Substitutions in an antibody Fv against a halobacterial DUF952 protein

The target was a DUF952 domain-containing protein from Halobacteria: MAYIAHILAPADWETFEQTEEYRPASLDEQGFVHCSKLGQIVVVADVAHAHRDEWVLLLLDESRLEAPVRYETNEDGGSSFPHVYGPLTLDAVVDSFDFERDQTGFRLPEGLLNYESVR

Starting Fv, numbered sequentially along each chain: VH: EVQLVESGGGLVKPGGSLRLSCAASGFTFDDYRMSWVRQTPEKRLEWVATIRPKTGTTYFPDSVQGRFTISRDNAKNSLYLQMNSLRAEDTAVYYCAREQRTRFLPGMDSWGQGTTVTVSS VL: DIVMTQTPLSLSVTPGQPASISCKSSQSLLVGKTLNRLNWYLQKPGQSPQLLIYLASNRFSGVPDRFSGSGSGTDFTLKISRVEAEDVGVYYCLQGYKNPLTFGGGTKVEIK

The two are predicted to dock like this:
């Protein structure tokens, strides 16, 4: 069972919870949703999410996603990242966490330790 | 095991101030939202304040907005409630409570034993 | 503010008999299809409140299976299938749907 992660604004999570479907701008503009492996979460947050201090971290079960998942490299010789080619659906969300930046940066939530082996 | 221990309650005159403290142990304190909830002499439970884990963003009901301040010191695993301009209706037992926003355990899942604040002439 | 109304205000129950407590909210607490942001708490005499049921129907860790929660939207029920002496106290519902967080007025359960 492979877990992947997505970071989104709290308001987008509220909408996602209510509508049960998540379609970010990247889906329309690039054709996919940006996700990360669990080991990539903090690096992704530091690079792309440092403009806000308050986020939601979603843990997704890749096998429950209806859309294809492709592991693609954003740059030559770099690590691959999971890209979901379609909207996220709520039944793929295994858990969600407050994900906040303080003066020492982002840090993985304690509850994520419950999800073994992929770490 | 999760432990939350409140202190600082007492008798204070109307218009006075009081600072409550809560010492936390047994969990990673800065992963959790923390709240104060009070219980009136009539046994009503009222939410008083919440503070986010790391950003320190705070939330209050209208009844205490502008009079109460909630703060935390993550290095000391401590939560505080500064109460100013106290009124007779602020008389209550004040509980420190832990809250985490996850799909499994929303809301306040651990409570301290409470500290009593009496506002009286 | 969301008003939470509990009924009855008190119950006197013969040991071993069932009890049922109602909690009604002034607006729906349902998010999506299944997530009702309604918790139940028990405050035993001389103690602080303790979480029994979260998200309307899930028992918190260590809570006996004689406690069950049900309902959706605006109408919620806590049932105790066979009341025991340690179940006495005041039961509160709490909505976690939006600020300000609000509790029901409480239901006192006593043994006859």

All structures and outcomes here are computed predictions; none was measured experimentally.

1. Heavy Lys54 to Pro, Thr102 to Asp and Phe104 to Leu, with light Gly32 to Val, were far inferior to the parent by the score. No reliable pose emerged. Proline cannot donate a backbone hydrogen bond, which may have disrupted the one from heavy Lys54 to target Glu100, and the new aspartate risked repelling target Asp95. Neither effect was isolated.

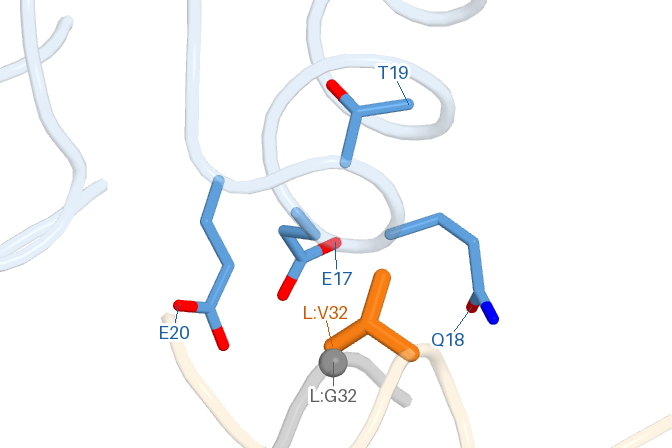
Light Gly32 to Val, overlaid on the parent's pose near target Glu17, Gln18 and Glu20, with the old side chain gray, the new orange and the target blue. Here and below, any dashes link polar atoms that lie close in one sampled model; the text follows the consensus of the predictions, so the two can differ.

2. Heavy Asp30 to Ser alone scored far below the parent. The aspartate had formed a salt bridge with target Arg107, and the variant could not be docked with confidence. That charge pair probably outweighed any repulsion from nearby target Asp102.

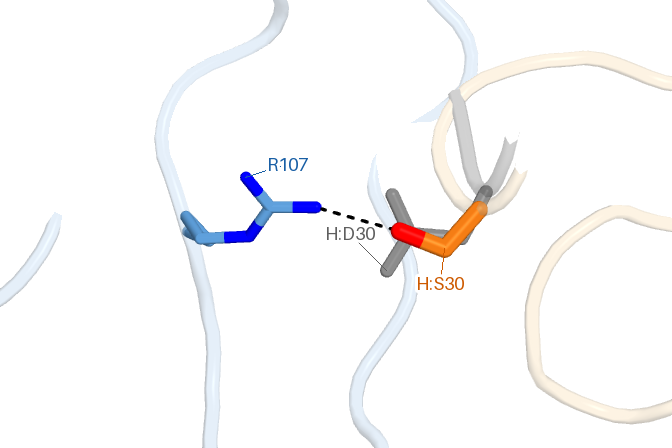
Heavy Asp30 to Ser beside target Arg107.

3. Combining heavy Thr55 to Ser and Arg101 to Met with light Val31 to Phe and Lys33 to Arg gave a far inferior score. Heavy Thr55 had hydrogen-bonded to target Glu54 and Glu100, while light Val31 and Lys33 lay against target Glu17 and Glu20. With the pose now uncertain, no single cause could be assigned.

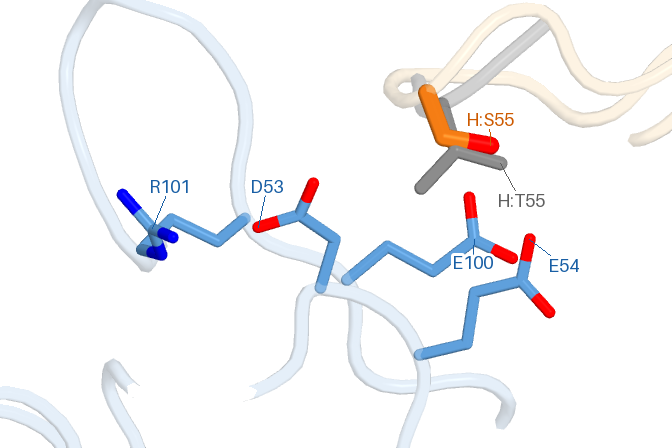
Heavy Thr55 to Ser, overlaid on the parent's pose near target Asp53, Glu54 and Glu100.

4. Heavy Tyr32 to Leu was inferior by the score. The tyrosine had only grazed target Glu110, and leucine made no consistent contact. So small a change explains little, though the ring may have supported CDR-H1.

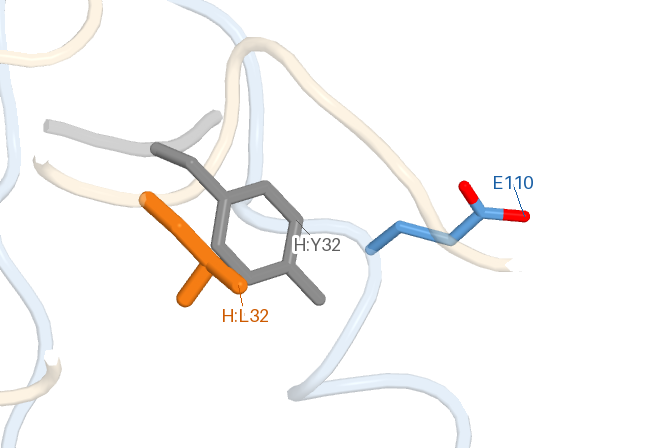
Heavy Tyr32 to Leu near target Glu110.

5. Heavy Asp31 to Gln, Lys54 to Arg and Pro106 to Leu, with light Ala56 to Val, were superior by the score, and this variant became the parent. Heavy Gln31 removed a negative charge beside target Glu110, kept the hydrogen bond to its backbone and added one to the backbone of target Leu108. Heavy Arg54 gained a salt bridge with target Asp102 and hydrogen bonds to target Thr104 and Gly105. The other two positions had no lasting target contact before or after. This trial could not apportion the credit.

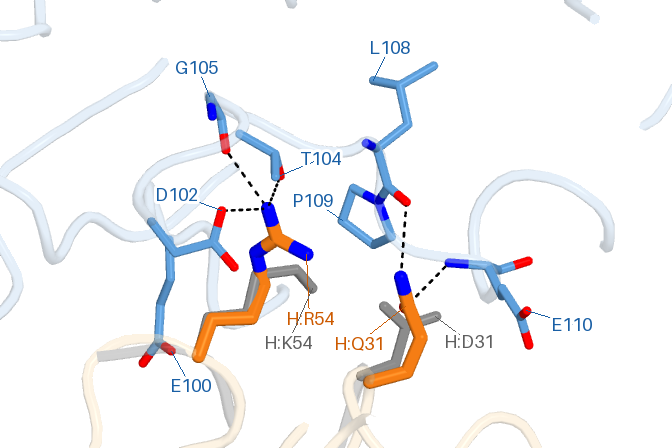
Heavy Lys54 to Arg and Asp31 to Gln, with target Asp102, Thr104, Gly105, Leu108 and Glu110.

6. With heavy Arg33 to Tyr, Arg52 to Lys and Arg101 to Lys, plus light Val31 to Thr, the score was far inferior. No dependable pose remained. Heavy Arg33 had paired with target Asp98, and heavy Arg52 with target Glu54, Asp98 and Glu100. Tyrosine lacks the charge and lysine spans several carboxylates less readily, so this network plausibly suffered.

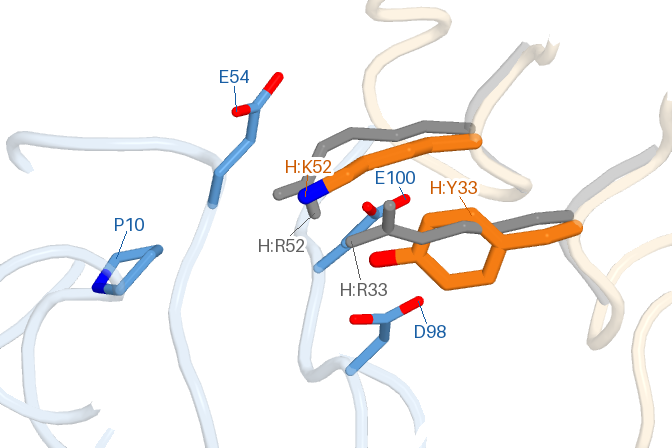
Heavy Arg52 to Lys and Arg33 to Tyr, overlaid on the parent's pose near target Glu54, Asp98 and Glu100.

7. Light Gly32 to Ala proved inferior by the score. Alanine sat more firmly against target Glu20, but light Tyr97 lost a hydrogen bond to target Gln18. Even a methyl group may have shifted the light-chain loops.

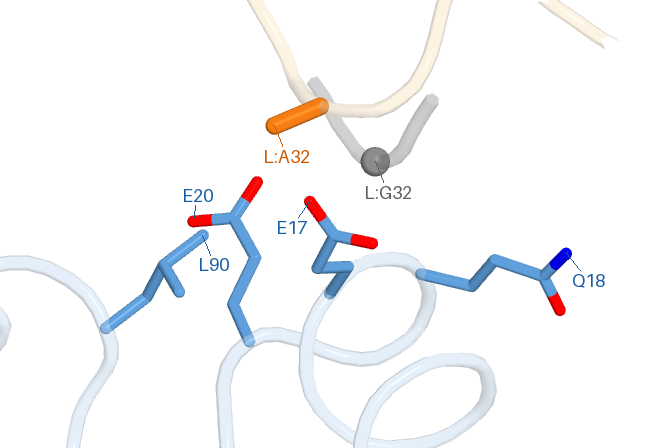
Light Gly32 to Ala near target Glu17, Gln18 and Glu20.

8. Light Thr34 to Leu scored below the parent. Both side chains merely brushed target Glu20, although heavy Arg54 lost its packing against target Glu100. The local contacts did not explain the result.

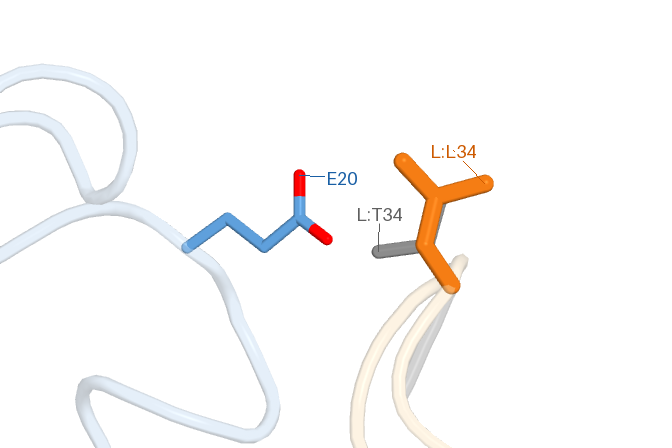
Light Thr34 to Leu near target Glu20.

9. Heavy Arg101 to His was superior by the score and was carried forward. Arginine had made only glancing contact with target Ser96 and Asp98, whereas histidine settled against that aspartate. A compact ring perhaps fitted better where heavy Arg33 and Arg52 already supplied positive charge.

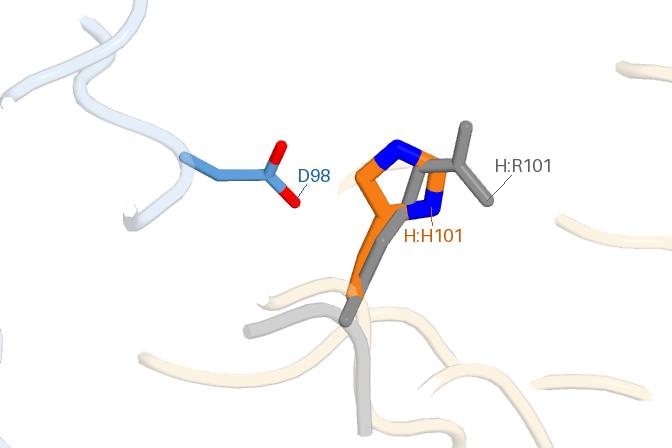
Heavy Arg101 to His beside target Asp98.

10. Heavy Thr28 to Ile, Tyr32 to Ser, Arg52 to Ser and Thr57 to Trp together were far inferior by the score. The variant had no trustworthy pose. It lacked the heavy Arg52 charge and the threonine hydroxyls that had bonded to target Glu110 and Glu54, and any of these losses could have mattered.

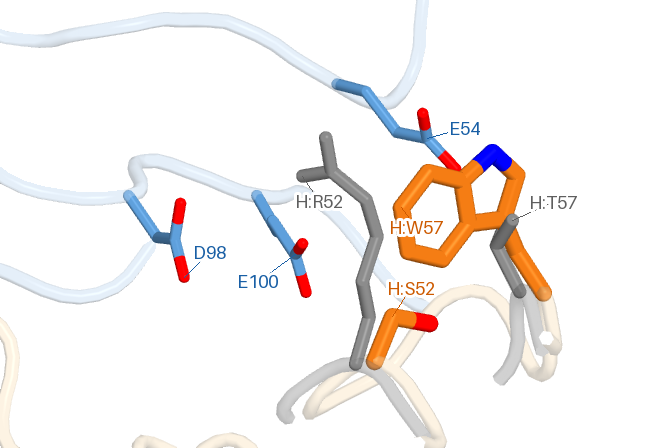
Heavy Arg52 to Ser and Thr57 to Trp, overlaid on the parent's pose near target Glu54, Asp98 and Glu100.

11. Light Gly96 to Leu gave a superior score and joined the parent. Neither residue held a contact with the target, yet heavy Thr102 and the backbone of heavy Phe104 gained hydrogen bonds to target Asp95. The leucine may have braced CDR-H3 against that strand.

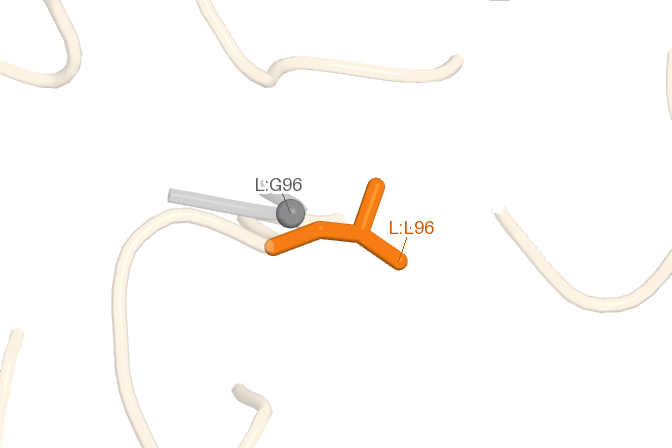
Light Gly96 to Leu, with no target residue close enough to draw.

12. Returning heavy Gln31 to Asp was far inferior by the score. Glutamine had bonded to the backbone of target Leu108 and Glu110, and without it the pose became uncertain. Aspartate is shorter and probably repelled target Glu110. The starting design had accommodated it, but glutamine clearly mattered in this parent.

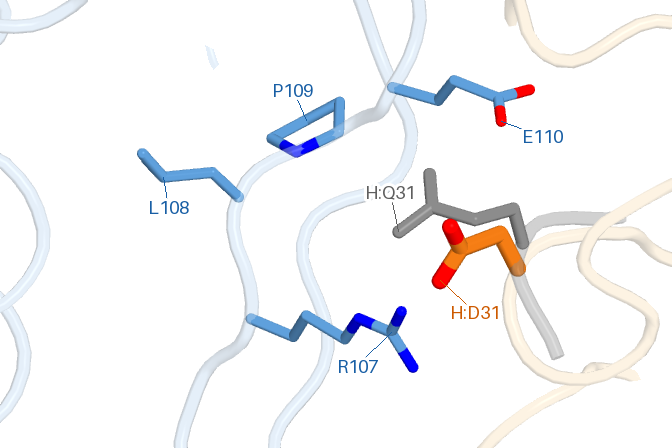
Heavy Gln31 to Asp, overlaid on the parent's pose near target Leu108, Pro109 and Glu110.

13. Heavy Arg52 to His and Thr102 to Val, with light Thr34 to Val and Tyr97 to Ile, fell far below the parent's score. The model could not place the variant reliably. Histidine lacks the reach and dependable charge of heavy Arg52, and valine cannot reproduce the heavy Thr102 hydroxyl bond to target Asp95. Both were plausible, unseparated causes.

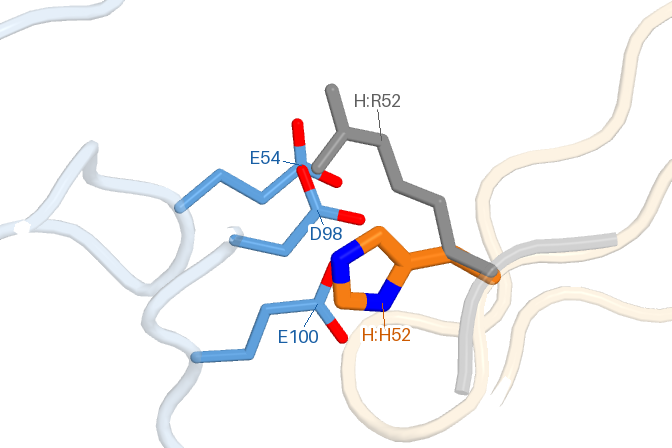
Heavy Arg52 to His, overlaid on the parent's pose near target Glu54, Asp98 and Glu100.

14. Heavy Arg54 to Leu was about equal by the score, and the parent kept arginine. Leucine retained the backbone bond to target Glu100 and the packing on target Glu100, Asp102 and Arg107, but lost the salt bridge and other hydrogen bonds. Either those added little, or relief from repulsion with target Arg107 offset their loss.

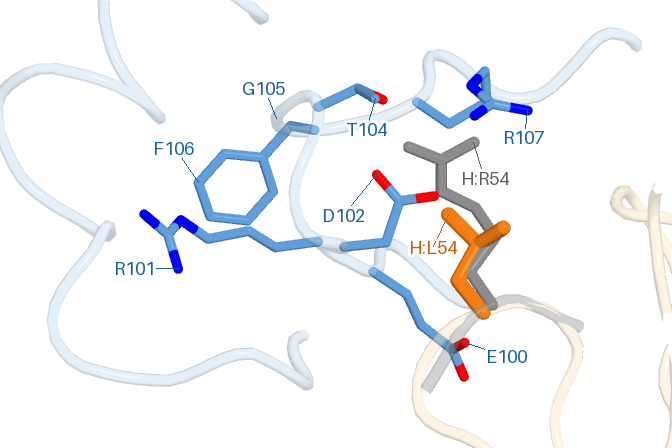
Heavy Arg54 to Leu among target Glu100, Asp102, Thr104, Gly105 and Arg107.

15. Heavy Pro53 to Arg was far inferior by the score. Proline had rested on target Glu100. Arginine kept that contact and added hydrogen bonds to target Asp98 and Glu100, while heavy Thr102 lost its bond to target Asp95. The contacts hardly explain so large a drop; proline may have held CDR-H2 in shape.

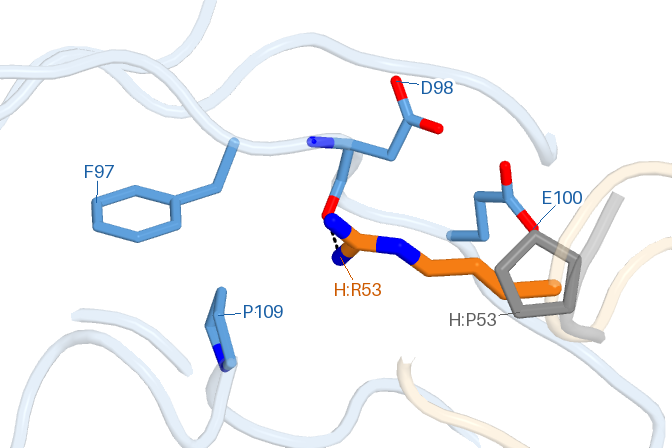
Heavy Pro53 to Arg near target Asp98 and Glu100.

The best design carried heavy Gln31, Arg54, His101 and Leu106 with light Val56 and Leu96. It was far superior to the start by the score, with a confidently predicted interface: VH: EVQLVESGGGLVKPGGSLRLSCAASGFTFDQYRMSWVRQTPEKRLEWVATIRPRTGTTYFPDSVQGRFTISRDNAKNSLYLQMNSLRAEDTAVYYCAREQHTRFLLGMDSWGQGTTVTVSS VL: DIVMTQTPLSLSVTPGQPASISCKSSQSLLVGKTLNRLNWYLQKPGQSPQLLIYLVSNRFSGVPDRFSGSGSGTDFTLKISRVEAEDVGVYYCLQLYKNPLTFGGGTKVEIK

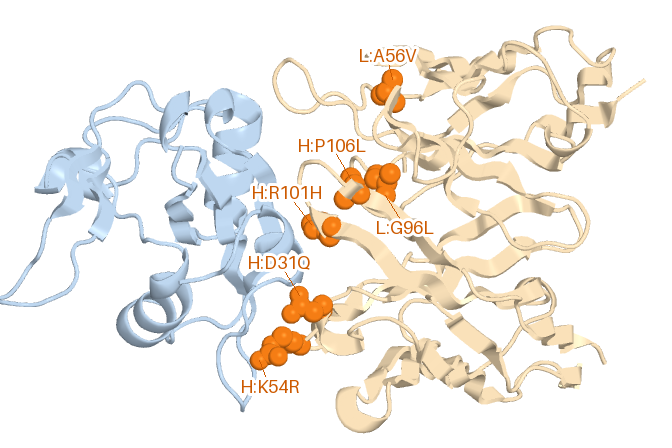
The final complex, target pale blue and binder pale orange, with side chains that differ from the start as orange spheres.

Against this largely acidic surface, the predictions favor precisely placed charges and hydrogen-bond donors. Heavy Arg33 and Arg52 covered target Glu54, Asp98 and Glu100, supported by hydrogen bonds from heavy Thr55, Thr57 and His101. Heavy Thr102, Arg103 and Phe104 engaged the strand around target Asp95, while heavy Arg103 and light Arg37 paired with target Glu17. Of these, only heavy position 101 was tested alone.

Single substitutions favor an acid at heavy 30 for target Arg107, a neutral amide at heavy 31 near target Glu110, and histidine at heavy 101. They also favor heavy Tyr32 and Pro53 and light Gly32, Thr34 and Leu96, perhaps for loop shape. Heavy 54 accepted arginine or leucine, suggesting that packing and a backbone bond suffice there. The predictions argue against an acid at heavy 31, added bulk at light 32 or 34, and arginine at heavy 53 or 101: more positive charge did not by itself improve predicted binding.